Substitutions in a minibinder against UPF0225 protein E5K04_06865

The target was UPF0225 protein E5K04_06865 from Pseudomonadota.

Target sequence: MKKREKSAACPCGSGLLLSVCCAPRLAGERAAETAEALMRSRYTAYAIGDEAYLLASWHPSTRPDSLDLAADPVKWVGLSIESCTDGQAADSTGRVRFVARYKAGGRAGRLAEDSSFVREDGRWYYVDGEVA

Starting binder sequence: SRARELVERLGFVFALLPEGMTAPAAARRARRRAKPGTQPNTYVFLRRSTGVFYVVFKSGVALAFDTLDDLIEFLRDLAEYLRRRQ

Predicted complex (target, then binder):
């Protein structure tokens, strides 16, 4: 049972196994080094229901008071990173434009977002995004 | 309006999205202004300038819909999903 989780592809679509892609970041073992890495880890957190990681990786200025992923009807089924502006290890800001595909109640859909990130005290945080 | 009537009949909160504000930001503001224990889980917004509808969940996820028909089809499925969870 647990062996399947270790061999599972990362939900973020990187082509890597979850165990060597997003899981170390969700577990707090490795900080995301770029805005893109944070975006991928947050996507994976939504996909597997990790509320604590979502709140911890949210910039305090925009962090919601609470989340309720259980109320979220959306199942994430794919992620494609379309572009990154800045957001590298040496930068203090970055933007990531992505498309995420989902199913909700059997209905397929897609979400496009242009997300803003900032790095403070050596860590990347999600700030906000424009959805399309 | 017709959109408001349809959305509210399905049990969801409908509001106009202020210009210059993202739908997630508008939902956060609305939740902070609401009385504790009265906050809806889901907000539906219309941005009049573009005609785009947004559905914002308490998860922080926001979805966009270009037409009322697509919005209403989604909201019907959502209402059934929420009913089954109770």
């Amino acid at each position: 049972m647990k062996k399947r989780e270790k061999s599972a592809a990362c939900p973020c679509g990187s082509g890597l196994l979850l165990s060597v892609c997003c899981a170390p970041r969700l577990a707090g073992e490795r900080a995301a080094e770029t805005a893109e890495a944070l975006m991928r880890s947050r996507y994976t957190a939504y996909a597997i229901g990790d509320e604590a990681y979502l709140l911890a990786s949210w910039h305090p200025s925009t962090r919601p008071d609470s989340l309720d992923l259980a109320a979220d009807p959306v199942k994430w089924v794919g992620l494609s990173i379309e572009s990154c502006t800045d957001g590298q290890a040496a930068d203090s800001t970055g933007r990531v434009r992505f498309v995420a595909r989902y199913k909700a109640g059997g209905r397929a859909g897609r979400l496009a977002e242009d997300s803003s990130f900032v790095r403070e005290d050596g860590r990347w945080y999600y700030v906000d995004g424009e959805v399309a | 309006s017709r959109a408001r009537e349809l959305v509210e009949r399905l049990g969801f909160v409908f509001a106009l999205l202020p210009e210059g504000m993202t739908a997630p930001a508008a939902a956060r503001r609305a939740r902070r202004r609401a009385k504790p224990g009265t906050q809806p889980n889901t907000y539906v917004f219309l941005r009049r300038s573009t005609g785009v509808f947004y559905v914002v969940f308490k998860s922080g996820v926001a979805l966009a819909f270009d037409t009322l028909d697509d919005l209403i089809e989604f909201l019907r499925d959502l209402a059934e999903y929420l009913r089954r969870r109770q």

All structures and binding effects described here were computed rather than measured.

1. The first mutant changed the binder from T to S at position 22, in a loop, and E to R at position 80, on helix 3. T22 had hydrogen bonded to target D128, while E80 had no lasting partner. Against the target, this mutant was predicted to perform on par with the reference, meaning the best design so far, here the starting one. S22 only brushed target G129 and R80 stayed clear of the interface, so the hydrogen bond appeared dispensable. Neither substitution was kept.

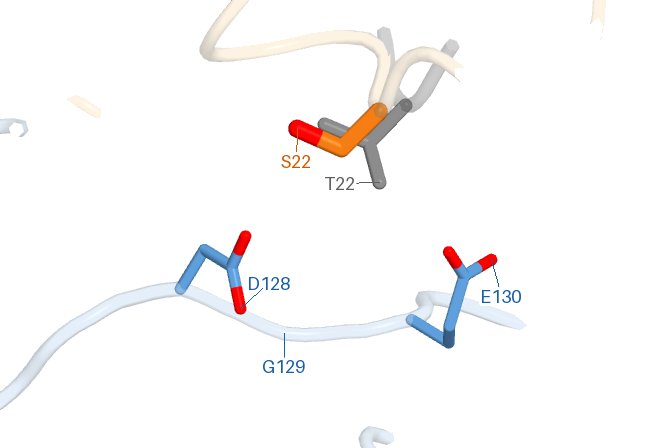
T to S at position 22 near target D128, G129 and E130, with the old side chain in gray, the new one in orange and target residues in blue. These views use one predicted model apiece and draw its polar contacts as dashes; some don't hold up in repeat predictions, and the text doesn't count them.

2. Binder strand 4 received A to M at position 62 and A to L at position 64. A62 had grazed target L111 and V131, and A64 had rested on target A132. In silico, the pair lowered affinity for the target, and it was dropped. M62 made only faint contact with target L111, while L64 lay against target V131. Binder T22 and Y81 lost their contacts with target D128 and P73, suggesting that the added bulk shifted the binder slightly.

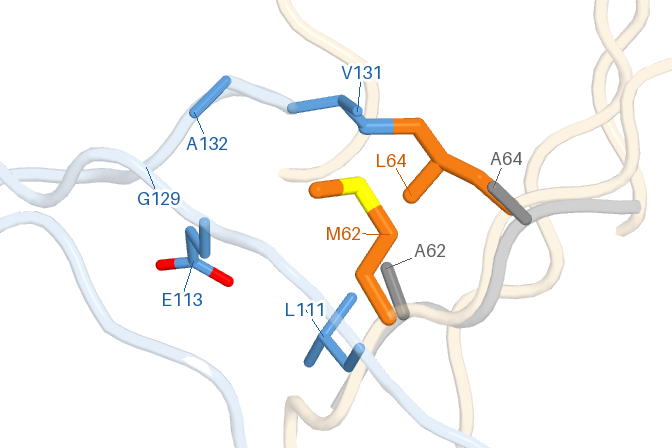
A to L at position 64 and A to M at position 62, with target L111, V131 and A132.

3. Next came F to Y at position 65, on strand 4, and F to Y at position 74, on helix 3. Binder F65 had lightly touched target Y102, and F74 had leaned on target A104. With these substitutions, the modelled interaction was severely undermined, and the reference stood. Y65 hydrogen bonded to target Y102 and Y74 stayed on target A104, but packing against target D68 and A132 was lost. Burying hydroxyl groups may have cost more than the new bond repaid, though neither was tested alone.

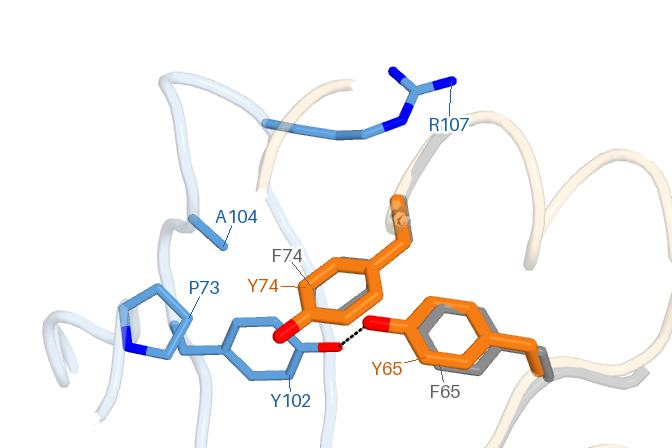
F to Y at positions 74 and 65, with target P73, Y102, A104 and R107.

4. This mutant combined Y to W at position 54, on strand 3, with L to V at position 63, on strand 4. Y54 had skimmed target V131, and L63 had sat against target Y102. These substitutions in the binder were expected to lower affinity greatly and were discarded. The binder adopted a different pose, in which W54 had no stable partner and V63 just reached target A104. The larger ring, the shorter branched side chain or both probably spoiled the original fit.

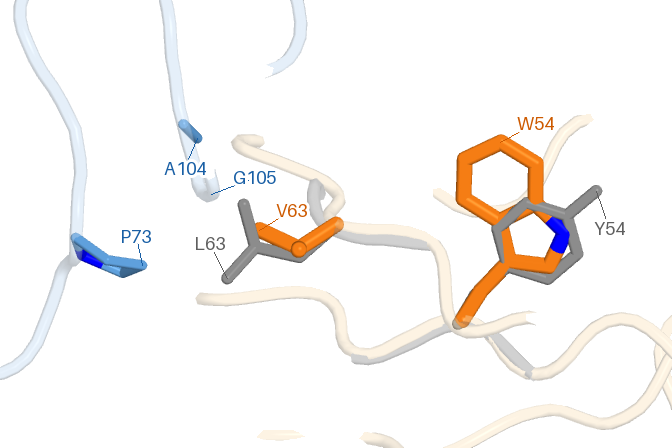
L to V at position 63 and Y to W at position 54, with the old binder laid onto the new pose near target P73, A104 and G105.

5. T to G at position 22 was paired with Y to F at position 54, replacing the binder residues that bonded to target D128 and skimmed target V131. The mutant was predicted to perform worse than the reference and was set aside. F54 settled more firmly on target V131, but G22 only grazed target G129 and E130, and contacts around binder positions 57 to 59 were reshuffled. A floppier loop or the missing tyrosine hydroxyl could have been responsible.

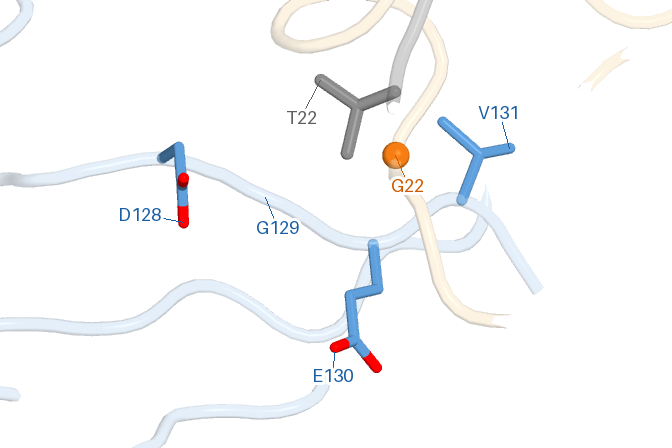
T to G at position 22, with target D128, G129, E130 and V131.

6. S to N at position 1 and R to P at position 48 altered binder loop residues that had no persistent contact with the target. In silico, they did not alter affinity, and neither was retained. The new side chains also stayed away from the target, which probably explained the indifference. Binder R32 gained a hydrogen bond to the backbone of target R63, without evident benefit.

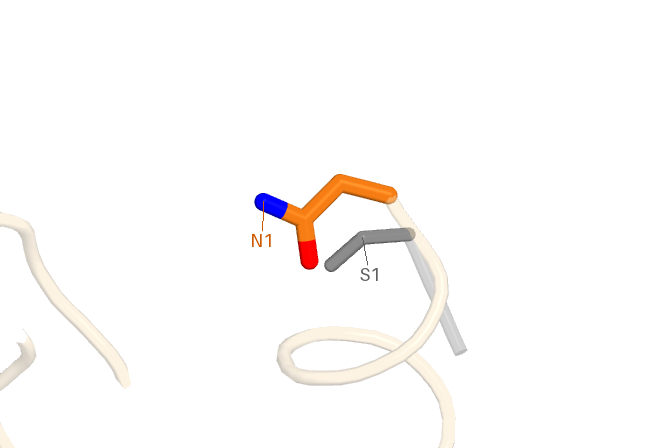
S to N at position 1, with no target residue close enough to be drawn.

7. A to G at position 62 removed the strand 4 methyl group that lay at the edge of target L111 and V131. The computed interaction was undisturbed by this substitution, so the reference stayed. G62 kept the same glancing contacts, while binder Y54 closed onto target V131 and binder R32 again bonded to the target backbone. The methyl group apparently contributed little.

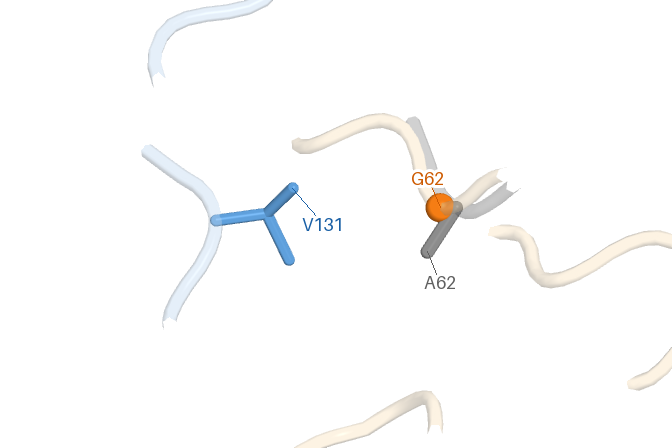
A to G at position 62, with target V131.

8. The next mutant carried K to G at position 58, in the loop after strand 3, and E to Q at position 73, on helix 3. Binder K58 had lain against target D68, and E73 had formed a salt bridge with target R107. The substitutions were expected to leave affinity intact and were not carried forward. G58 made a backbone-to-backbone hydrogen bond with target D68, and Q73 rested against target R107. Each site kept its partner in another form, which may have offset the losses.

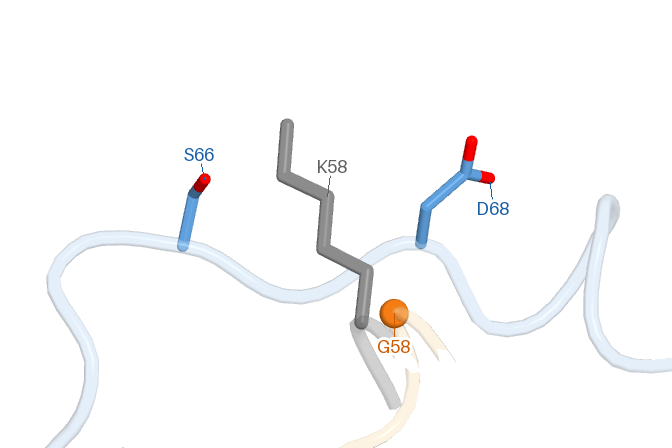
K to G at position 58, with target S66 and D68.

9. Y to E at position 81 put an acid on helix 3 where an aromatic ring had covered target P73. Against the target, the mutant performed on par with the reference in the predictions, and it was not adopted. Binder E81 and D77 both met target G105, and binder R32 bonded to the backbone of target R63. Either these contacts compensated, or the tyrosine had been adding little.

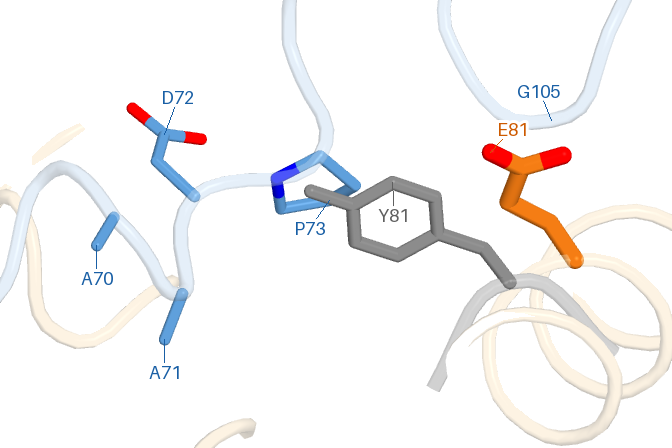
Y to E at position 81, with target A70 through P73 and G105.

10. F to L at position 57, on strand 3, came with Y to F at position 81. Binder F57 had contacted target P73 and V74, and Y81 had shared target P73. In silico, the pair raised affinity, and this mutant became the reference. L57 only brushed target D72 and V74, whereas F81 spread across target A71, D72 and P73, and binder L82 reached target A71. Contacts with target D128 and A132 were lost. Helix 3 may have seated better along the target loop, although the gain could not be assigned to either substitution.

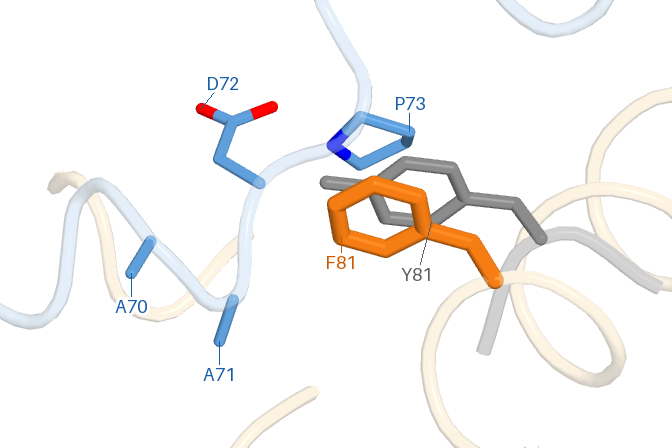
Y to F at position 81, with target A70, A71, D72 and P73.

11. S to F at position 59 was combined with F to I at position 81. From its binder loop, S59 had made a backbone hydrogen bond to target Y46, nestled against target L69 and D72, and hydrogen bonded to that aspartate. F81 had covered target A71 through P73. Owing to the pair, the predicted interaction was badly undermined, and both were rejected. The binder could no longer be placed reliably, leaving no new contacts to interpret. A ring plausibly could not fit the serine's snug, partly polar site, but isoleucine may also have hurt.

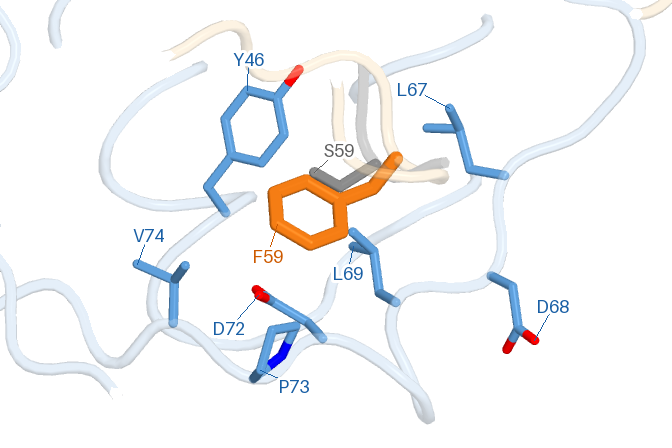
S to F at position 59, with target Y46, L69, D72 and their neighbours.

12. Strand 3 received V to K at position 52 and V to A at position 56, where neither valine had consistently touched the target. These substitutions in the binder were expected to raise affinity, and both entered the reference. K52 just reached target A132, and A56 remained out of contact. Binder T22 regained its hydrogen bond to target D128 and binder R28 bonded to the backbone of target T62, while contacts with target S66, A104 and G105 loosened. The direct contacts did not explain the gain, which may have come from a subtle repositioning.

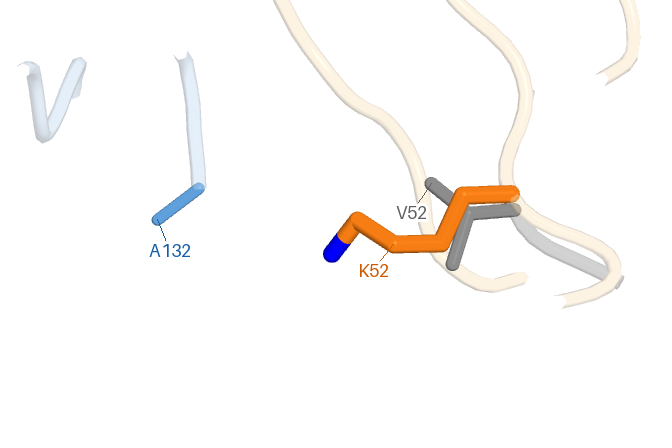
V to K at position 52, with target A132.

13. On helix 3, E to D at position 73 accompanied F to R at position 74. Binder E73 had lain along target R107 in a salt bridge, and F74 had lightly touched target P73 and A104. The mutant was predicted to perform worse than the reference and was dropped. The shorter D73 scarcely reached target R107. R74 hydrogen bonded to the backbone of target A104 but brought its positive charge close to target R107. Trading attraction for repulsion was a likely cause, despite a new salt bridge from binder R32 to target D65.

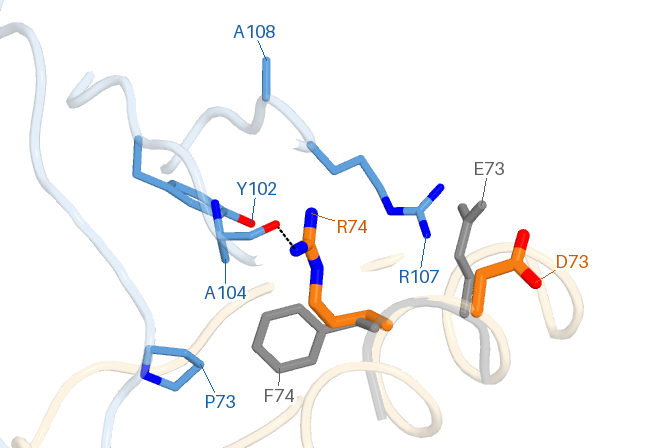
F to R at position 74 and E to D at position 73, with target P73, Y102, A104 and R107.

14. E to Q at position 73 returned alongside R to K at position 85, near the end of helix 3. Binder E73 had paired with target R107. R85 had formed a salt bridge with target D68, bonded to the backbone of target A70 and lain across target A70 and A71. In silico, affinity did not change appreciably, and the reference was retained. Q73 still leaned on target R107, K85 merely grazed target A70, and binder F74 returned to target A104. Both salt bridges seemed expendable, perhaps because water competes well for exposed charges.

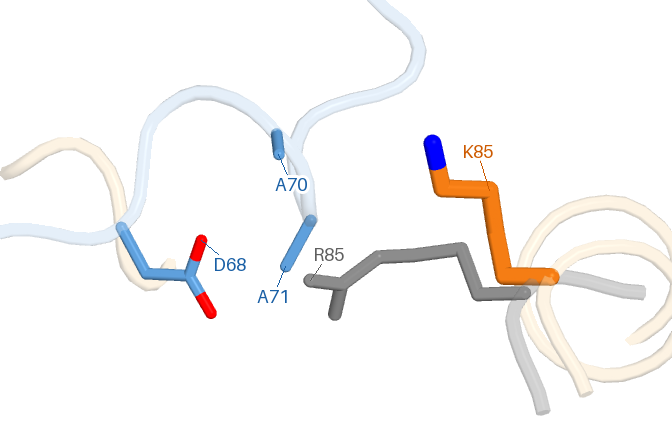
R to K at position 85, with target D68, A70 and A71.

15. P to K at position 24 replaced a helix 2 proline that had made only slight contact with target D128. Due to this substitution, the modelled interaction was reinforced, and the mutant became the reference. K24 formed a salt bridge with target E113 and a hydrogen bond to target Y126. Along the same helix, binder R32 paired with target D65, and binder R28 moved its hydrogen bond from the backbone of target T62 to that of target R63. As the only substitution, lysine earned the credit, probably because its long, charged side chain reached polar partners that proline could not.

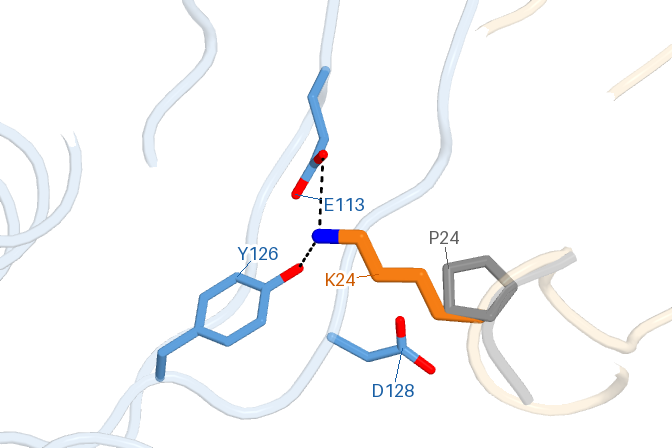
P to K at position 24, with target E113, Y126 and D128.

16. K to P at position 24 and F to Y at position 81 restored the binder's starting residues at those sites. K24 had engaged target E113 and Y126, and F81 had covered target A71 through P73. The pair was expected to lower affinity and was not kept. P24 again only brushed target D128, and binder R32 lost its salt bridge to target D65. Y81 preserved the ring contacts and added hydrogen bonds to the backbone of target A70 and D72. Losing the lysine fitted the previous result, while the tyrosine's own effect remained unresolved.

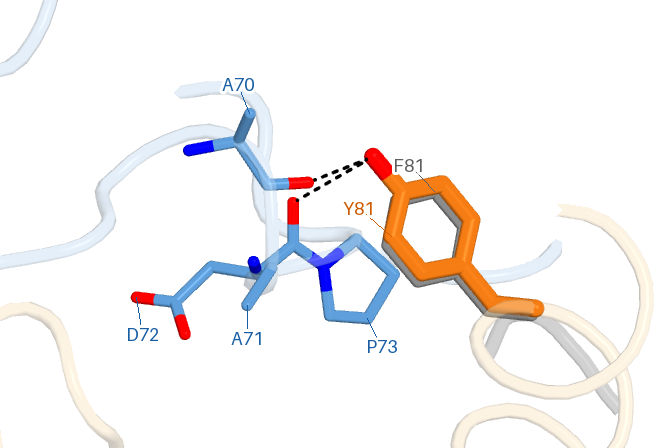
F to Y at position 81, with target A70, A71, D72 and P73.

17. R to K at position 85 was tried alone, replacing the binder arginine that engaged target D68, A70 and A71. Against the target, the mutant was predicted to perform on par with the reference, so arginine stayed. K85 rested on target A70 without the salt bridge or the hydrogen bond. As in mutant 14, these polar contacts at the helix end appeared to matter little.

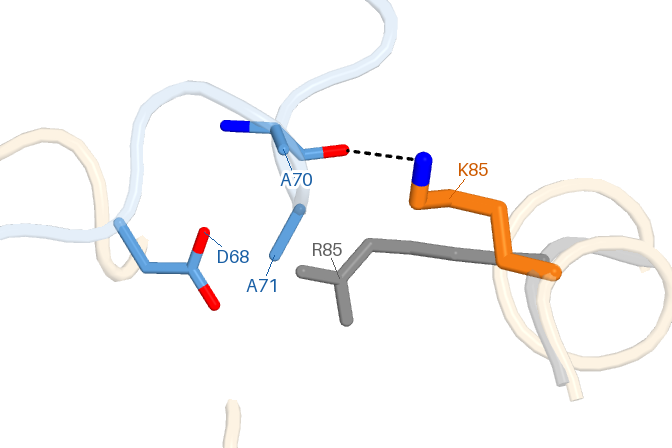
R to K at position 85, beside target D68, A70 and A71.

The best design overall was mutant 15, which had a confidently modelled interface and was predicted to bind far better than the start. It carried P to K at position 24, V to K at position 52, V to A at position 56, F to L at position 57 and Y to F at position 81.

Final binder sequence: SRARELVERLGFVFALLPEGMTAKAAARRARRRAKPGTQPNTYVFLRRSTGKFYVALKSGVALAFDTLDDLIEFLRDLAEFLRRRQ

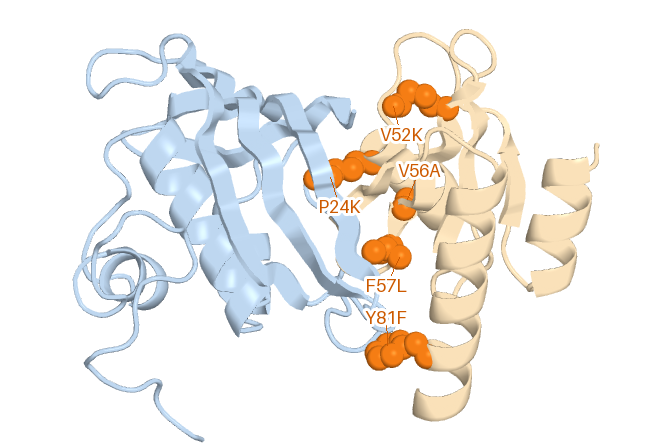
The whole final complex, with the target in pale blue, the binder in pale orange and side chains that differ from the start as orange spheres.

For this target, the predictions favored positive side chains on binder helix 2, most clearly K24 facing target E113 and Y126, with binder R28 and R32 along the target loop from T62 to D65. They also favored a hydrophobic face on helix 3, where binder L78, F81 and L82 covered target A71 through P73. Binder F81 was favored together with L57, and K52 together with A56, so each is best treated as a pair. In the middle of the interface, the preferred design kept the small, polar S59 against target Y46, L69 and D72, along with aliphatic V61 on target Y46 and W76 and L63 on target Y102 and L111.

The predictions disfavored mutants with more bulk at binder positions 59, 62 and 64, tyrosines at 65 and 74, tryptophan at 54 with valine at 63, glycine at 22 with phenylalanine at 54, or a shortened acid and a positive charge beside target R107. All of those warnings came from paired substitutions. By contrast, the hydrogen bond from binder T22 and the salt bridges from binder E73 and R85 could be given up at little predicted cost.